# Shaping a minibinder against a UPF0235 protein

Our starting design is a 68-residue minibinder that lays a helix, loops and strands against the UPF0235 protein HMPREF9465_00686 from Sutterellaceae. Every structure and outcome here is computed, with nothing measured in a lab.

The target: MPANPESPFTNTSWLTTGKNNAPVIAVHAQPGAKRTAVVGVHGDRLKIALASPPVDGKANATLIKYLSKGLGVSKSSVRLLSGDTSREKRIEVVGLSTDDLLEALKKLLSDG

The starting binder: QIYIRPLDANEIYEYMEEVEEVDFDSLSEEEKEVLRKEAAKYKEKYGDEIEGLNFAVNGRLVWFPFSQ

A model of the two together, with the target as the first chain:
Amino acid sequence: MPANPESPFTNTSWLTTGKNNAPVIAVHAQPGAKRTAVVGVHGDRLKIALASPPVDGKANATLIKYLSKGLGVSKSSVRLLSGDTSREKRIEVVGLSTDDLLEALKKLLSDG
Amino acid sequence: QIYIRPLDANEIYEYMEEVEEVDFDSLSEEEKEVLRKEAAKYKEKYGDEIEGLNFAVNGRLVWFPFSQ
Repeated sequence: MPANPESPFTNTSWLTTGKNNAPVIAVHAQPGAKRTAVVGVHGDRLKIALASPPVDGKANATLIKYLSKGLGVSKSSVRLLSGDTSREKRIEVVGLSTDDLLEALKKLLSDG
Repeated sequence: QIYIRPLDANEIYEYMEEVEEVDFDSLSEEEKEVLRKEAAKYKEKYGDEIEGLNFAVNGRLVWFPFSQ
């Protein structure tokens, strides 16, 4: 299954630089999964399955914890910029460059 | 005294370091029956939208797919 995680890295339109020069991830969240994981790309968004009921706020907390742990940063470094009640979310990650973030995600997906 | 409810994101992450994940088939018949009843509420509401839900069943984590 890791053979396809490279599809998110072929076109990284889901990753931009925000106003504070910090990376911003455009996410398509998919709650109600057994495990939380990056599962591919949905349009211009990184598709992330979430082991969470489809209830507002709960999916957001799952997403923040998953990314902070996977990227090796504190939870306070991972901020929801938009999409509180939407599957389409924007997540700011402070304390990493865009290149560092890409490398951390590649490692997260290759290790499983 | 079977405590069963779906876990939210915070509960899953807070408890998974200390929570044993078990298969549905390993539950007692009483636990299975209570979980089926509780899960039916969510399957009726969300069954077309999601794959399933994780539940806490007497302090253990159990995945319940809605294809069952």

Residues belong to the binder unless I assign them to the target. Asp8 and Glu21 form salt bridges with target Lys58 and Arg35. Tyr46, Ile50 and Leu53 cover target Pro53 and Pro54, while Glu51, Gly52, Asn54 and Trp63 line the target loop from Gly32 to Lys34. Each step mutates the parent sequence, meaning the best design so far.

## 1. Positions 13 and 46

Binding with tryptophan in place of Tyr13 and valine in place of Tyr46 is predicted to worsen. Tyr13 rests against target Thr36 and Lys65, and Tyr46 against target Pro54. The variant cannot be placed reliably; perhaps tryptophan crowds its site, or valine falls short.

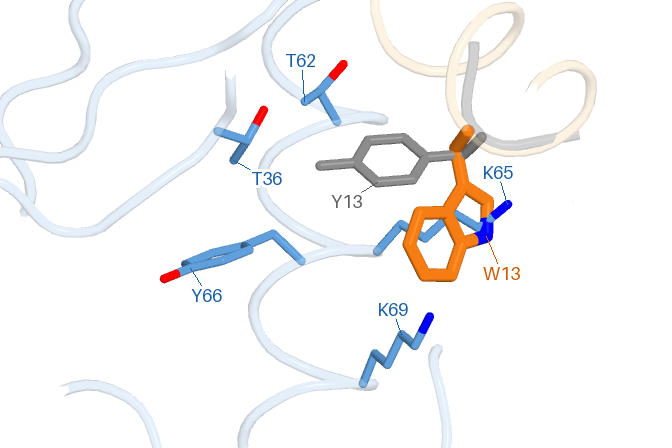
Tryptophan in place of Tyr13, overlaid on the parent pose near target Thr36 and Lys65, with the old side chain gray, the new orange and target residues blue. Dashes in these pictures mark polar contacts in a single prediction; the discussion ignores those that don't recur across predictions.

## 2. Positions 9 and 63

Next, glycine in place of Ala9 and tyrosine in place of Trp63: predicted binding goes up. Gly9 only grazes target Thr62, where alanine packs. Tyr63 keeps tryptophan's contacts with target Ala33 and Lys34 and adds a hydrogen bond to the target's Gly32 backbone, possibly offsetting the bonds Glu51 and Gly52 lose there. Both mutations carry forward.

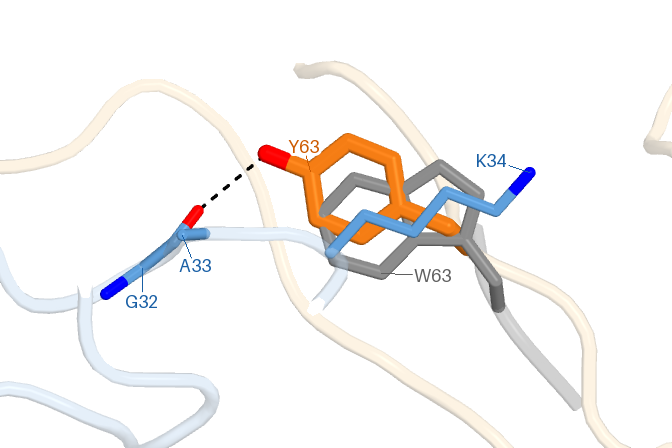
Tyrosine in place of Trp63, beside target Gly32, Ala33 and Lys34.

## 3. Positions 13 and 63

Glutamate in place of Tyr13, with aspartate in place of Tyr63, is computed to be strongly unfavorable. No dependable pose emerges. Carboxylates might seem suited to target Lys65, Lys69 and Lys34, but the rings probably supply packing that charge cannot replace.

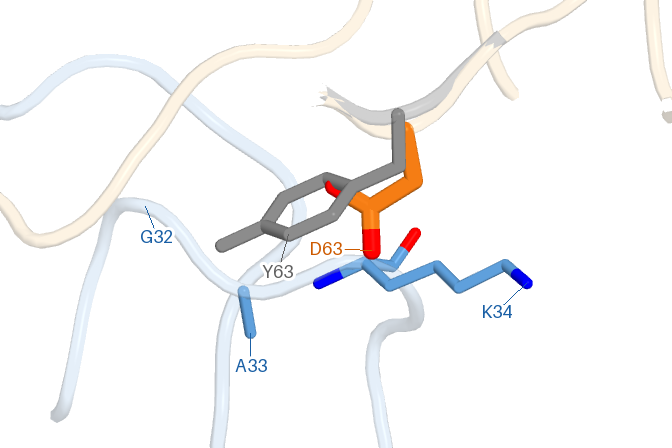
Aspartate in place of Tyr63, overlaid on the parent pose at target Gly32 to Lys34.

## 4. Positions 51 and 53

Given glutamine in place of Glu51 and asparagine in place of Leu53, the binder is expected to bind much less readily. Its placement becomes uncertain. Glu51 only brushes target Gly32, so I suspect the loss of leucine's hydrophobic contact with target Pro53.

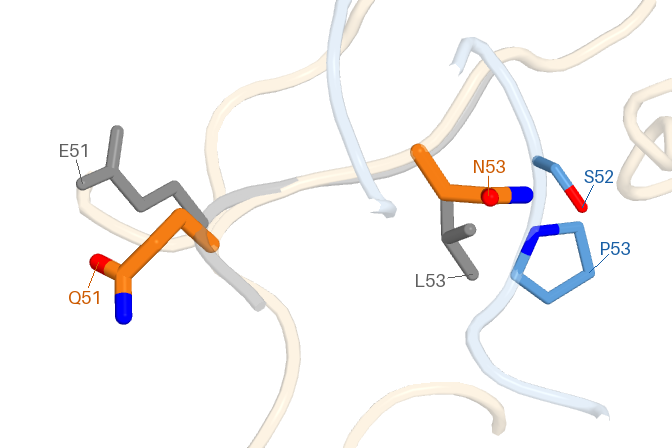
Glutamine in place of Glu51 and asparagine in place of Leu53, overlaid on the parent pose near target Ser52 and Pro53.

## 5. Positions 6 and 26

Binding with methionine in place of Pro6 and asparagine in place of Ser26 is predicted to improve. Flexible Met6 reaches target Pro53, where proline makes no lasting contact, and position 26 stays off the interface. Extra hydrophobic cover is a plausible reason, though untested alone. We keep both.

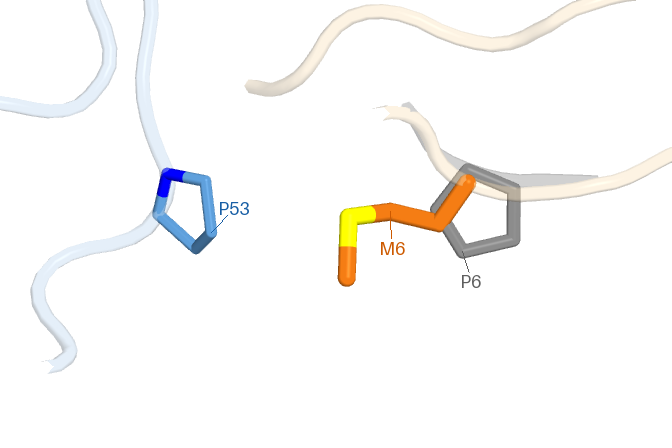
Methionine in place of Pro6, beside target Pro53.

## 6. Positions 8 and 49

Now glutamate in place of Asp8 and arginine in place of Glu49: predicted binding drops sharply. There is no trustworthy pose. A longer acid may misalign the salt bridge to target Lys58, or arginine may repel target Arg87, which hydrogen-bonds to Glu49's backbone.

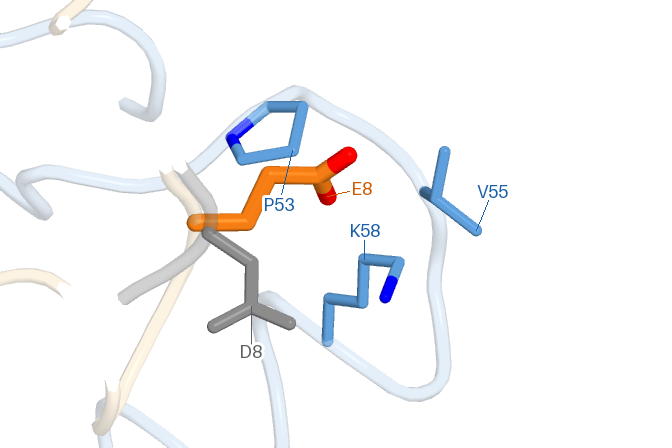
Glutamate in place of Asp8, overlaid on the parent pose near target Pro53 and Lys58.

## 7. Positions 14 and 21

Isoleucine in place of Glu14, with aspartate in place of Glu21, is modelled as highly unfavorable. The complex is left unresolved. Isoleucine cannot keep Glu14's salt bridge to target Lys65, and aspartate may be too short to reach target Lys34 and Arg35 as Glu21 does.

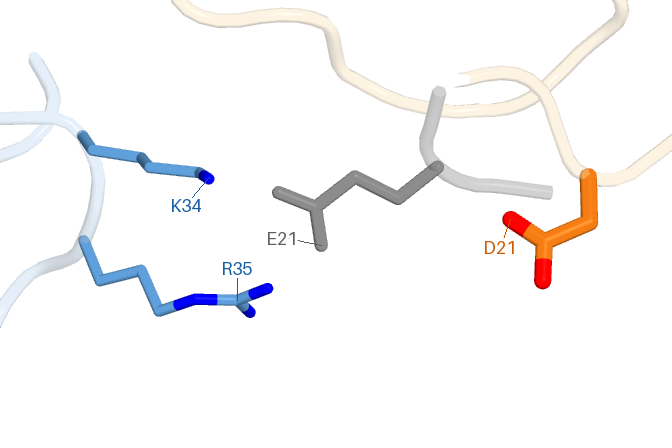
Aspartate in place of Glu21, overlaid on the parent pose near target Lys34 and Arg35.

## 8. Positions 21 and 50

With asparagine in place of Glu21 and glutamine in place of Ile50, the binder is predicted to bind far less readily. No convincing pose appears. We remove a salt-bridging charge and put a polar amide where isoleucine nestles against target Pro31, Gly32 and Pro54; either could hurt.

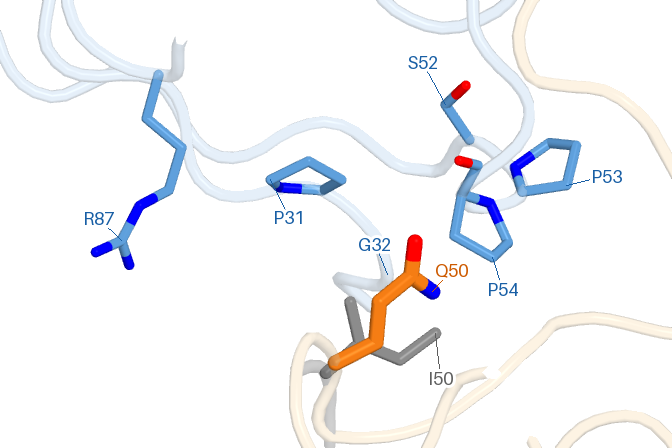
Glutamine in place of Ile50, near target Pro31, Gly32 and Pro54.

## 9. Position 50

Binding with leucine in place of Ile50 is predicted to worsen greatly. Yet leucine touches the same three target residues, and the only contact lost is between Tyr13 and target Tyr66. That hardly explains the drop; isoleucine's branching may matter.

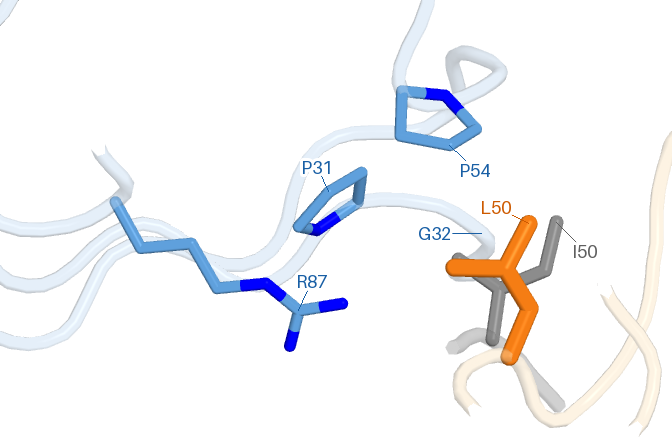
Leucine in place of Ile50, near target Pro31, Gly32 and Pro54.

## 10. Positions 8 and 53

Take glutamine in place of Asp8 and phenylalanine in place of Leu53: computed binding falls steeply. The binder finds no reliable position. Neutral glutamine cannot form the salt bridge to target Lys58, and phenylalanine may be too bulky beside target Pro53.

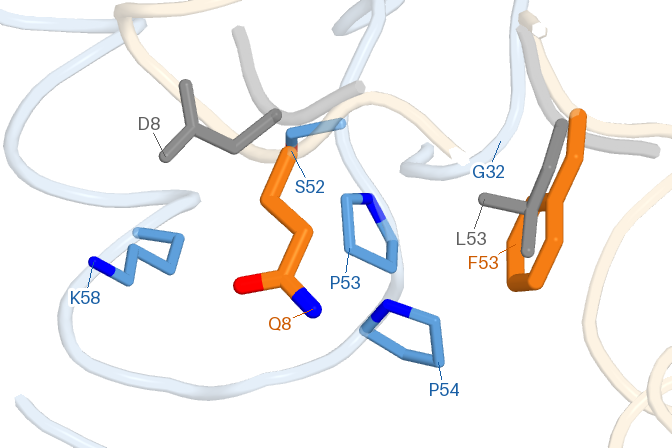
Glutamine in place of Asp8 and phenylalanine in place of Leu53, near target Pro53 and Lys58.

## 11. Position 54

Histidine in place of Asn54 is computed to be favorable. It retains the hydrogen bond to the target's Lys34 backbone, and its ring adds packing against target Lys34 and Ala51, a likely source of the gain. Gly52 also regains its backbone bond to target Gly32, although Glu21 loses its bridge to target Lys34. Histidine joins the parent sequence.

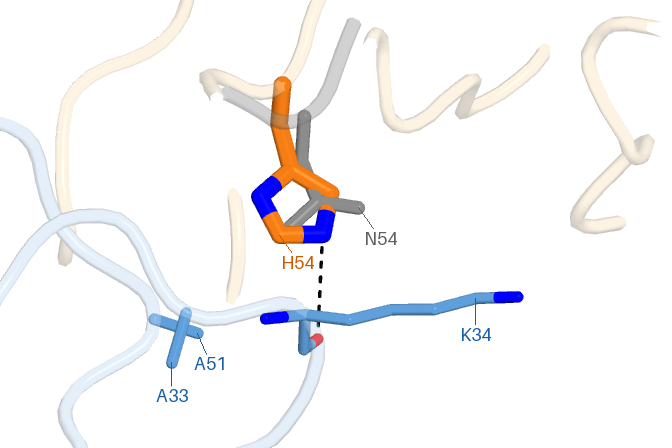
Histidine in place of Asn54, beside target Lys34 and Ala51.

## 12. Positions 6 and 63

With proline in place of Met6 and tryptophan in place of Tyr63, the binder is expected to bind much less readily. These reversions give up the contact with target Pro53 and tyrosine's hydrogen bond to target Gly32. Asp23 also loses a salt bridge to target Lys34. We cannot apportion the blame.

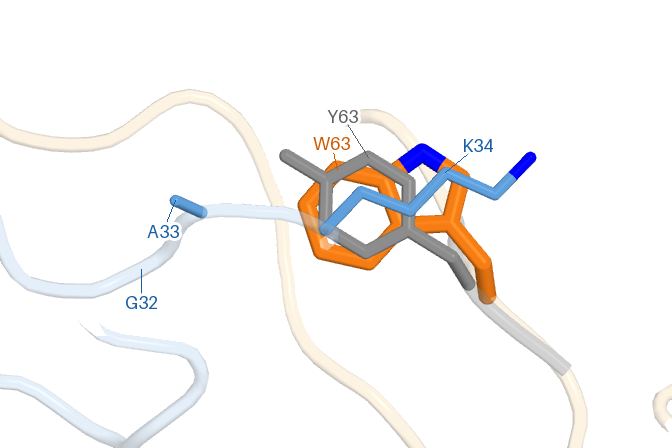
Tryptophan in place of Tyr63, beside target Gly32, Ala33 and Lys34.

## 13. Position 52

Binding with arginine in place of Gly52 is predicted to worsen severely. No credible pose remains. Glycine bonds backbone to backbone with target Gly32, an approach that probably leaves little room for a long side chain, especially a positive one near target Lys34 and Arg35.

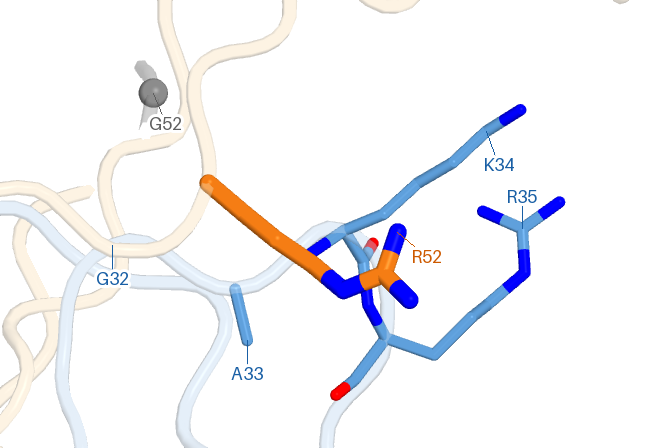
Arginine in place of Gly52, overlaid on the parent pose at target Gly32 to Arg35.

## 14. Positions 16 and 63

Consider glutamine in place of Met16 and asparagine in place of Tyr63: predicted binding goes far down. The pose is uncertain. Met16 leans on target Arg35 and Tyr63 on target Ala33 and Lys34, and amides presumably offer too little nonpolar surface.

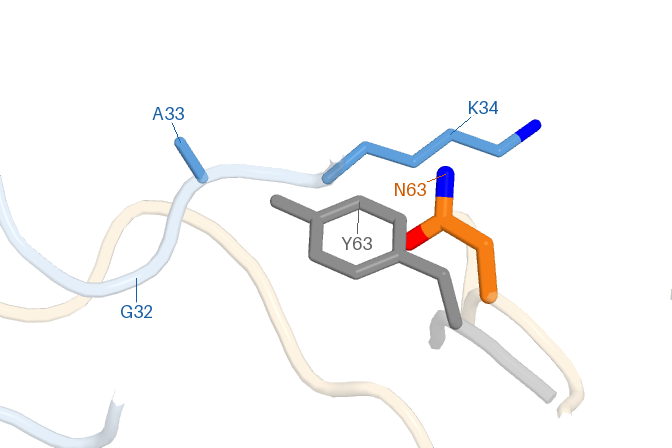
Asparagine in place of Tyr63, overlaid on the parent pose at target Gly32 to Lys34.

## 15. Position 10

Aspartate in place of Asn10 has essentially no computed effect. Asparagine skims target Thr62 and Lys65, whereas aspartate forms salt bridges with target Lys58 and Lys65. Perhaps these barely repay the cost of shedding water. The parent sequence stands.

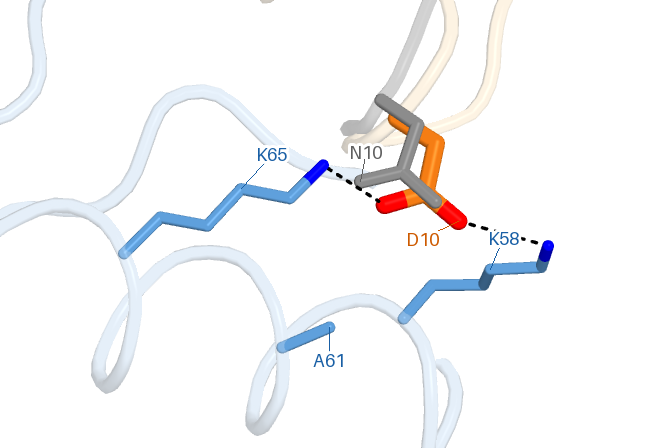
Aspartate in place of Asn10, near target Lys58 and Lys65.

## 16. Positions 10, 19 and 51

With aspartate in place of Asn10, lysine in place of Val19 and glutamine in place of Glu51, the binder is predicted to bind more readily. Asp10 makes the same bridges that brought no gain alone. Position 19 stays clear of the target and position 51 still only brushes target Gly32, so the contacts leave the improvement unexplained. All three carry forward.

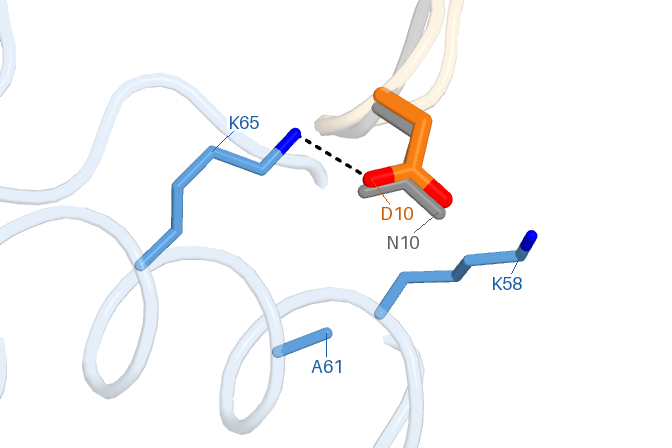
Aspartate in place of Asn10, near target Lys58, Ala61 and Lys65.

## 17. Positions 12 and 63

Binding with proline in place of Ile12 and tryptophan in place of Tyr63 is predicted to worsen markedly. Proline still touches target Ala51 but may distort the binder's helix, and tryptophan again lacks the bond to target Gly32. Gly9 gains backbone hydrogen bonds, while Asp23, Glu49 and Ile50 each lose a contact.

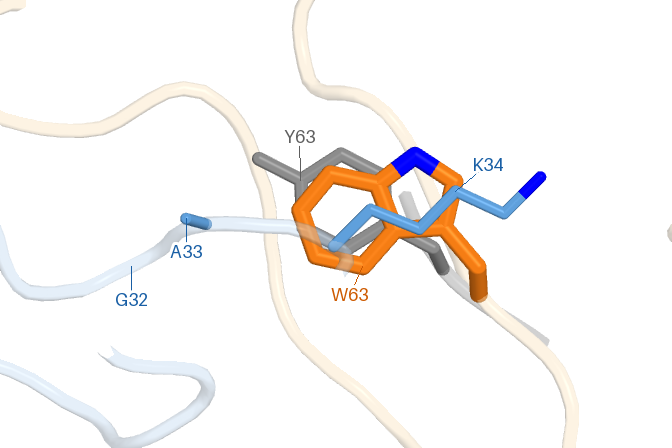
Tryptophan in place of Tyr63, near target Gly32, Ala33 and Lys34.

## 18. Positions 54 and 63

Here is asparagine in place of His54 and aspartate in place of Tyr63: computed binding plunges. The variant has no dependable placement. Both rings that pack against target Lys34 are gone, which probably leaves that loop poorly supported.

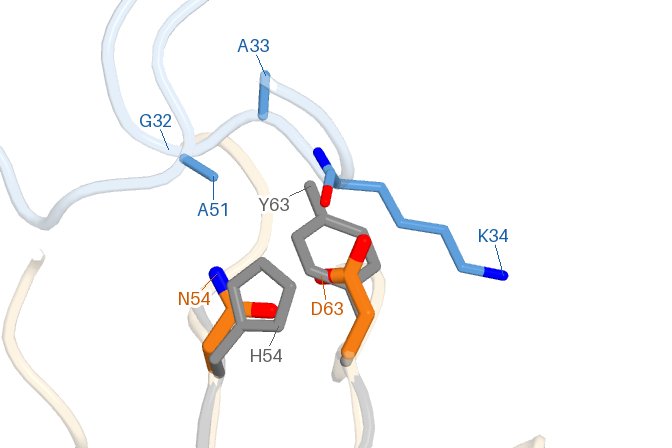
Asparagine in place of His54 and aspartate in place of Tyr63, overlaid on the parent pose near target Gly32, Lys34 and Ala51.

## 19. Positions 49 and 51

Glutamine in place of Glu49, with asparagine in place of Gln51, is modelled as roughly neutral. Position 49 stops packing against target Pro54 but keeps its backbone bond to target Arg87, which needs no side-chain charge. Position 51 remains marginal. Neither mutation is kept.

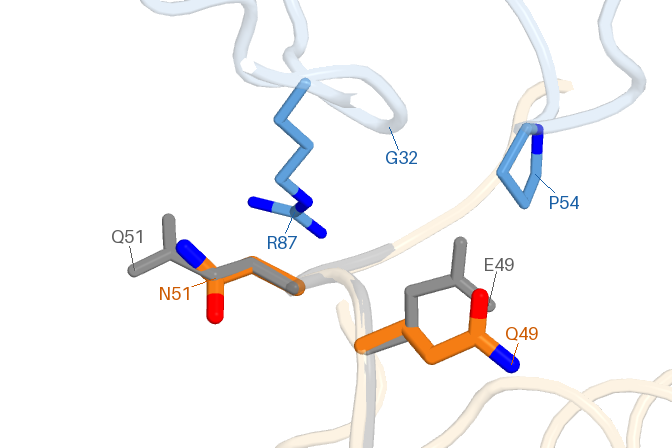
Glutamine in place of Glu49 and asparagine in place of Gln51, near target Gly32, Pro54 and Arg87.

The best design overall comes from step 16, with a confidently modelled interface and far better predicted binding than the start. It carries Met6, Gly9, Asp10, Lys19, Asn26, Gln51, His54 and Tyr63.

The final binder: QIYIRMLDGDEIYEYMEEKEEVDFDNLSEEEKEVLRKEAAKYKEKYGDEIQGLHFAVNGRLVYFPFSQ

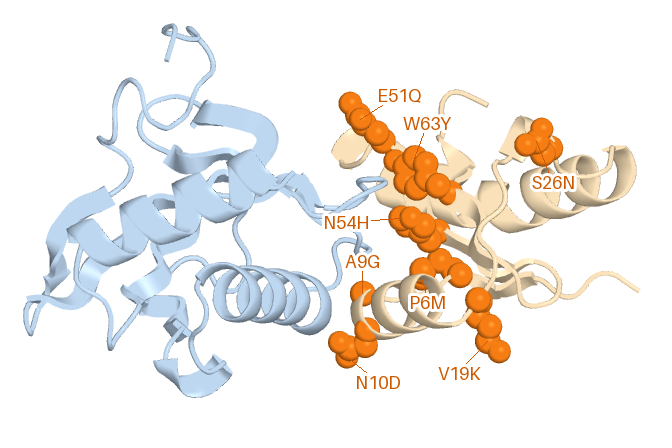
The final complex, with the target pale blue, the binder pale orange and side chains that differ from the start as orange spheres.

So what does this target want? Along its Gly32 to Lys34 loop, the predictions favor glycine at binder position 52 and rings that both pack and hydrogen-bond, His54 and Tyr63. Over its prolines they favor nonpolar cover from Met6, Tyr46, Leu53 and specifically isoleucine at 50. Its lysines and Arg35 pair with the acids Asp8, Asp10, Glu21 and Asp23, with Tyr13 and Met16 packing alongside, though an added salt bridge guarantees no gain. Positions 49 and 51 tolerate amides.

The predictions argue against arginine at 52 and leucine at 50. Less certainly, since these mutations come in pairs, they discourage trading packing side chains for polar ones, altering the acids at 8 and 21, and putting proline in the contacting helix.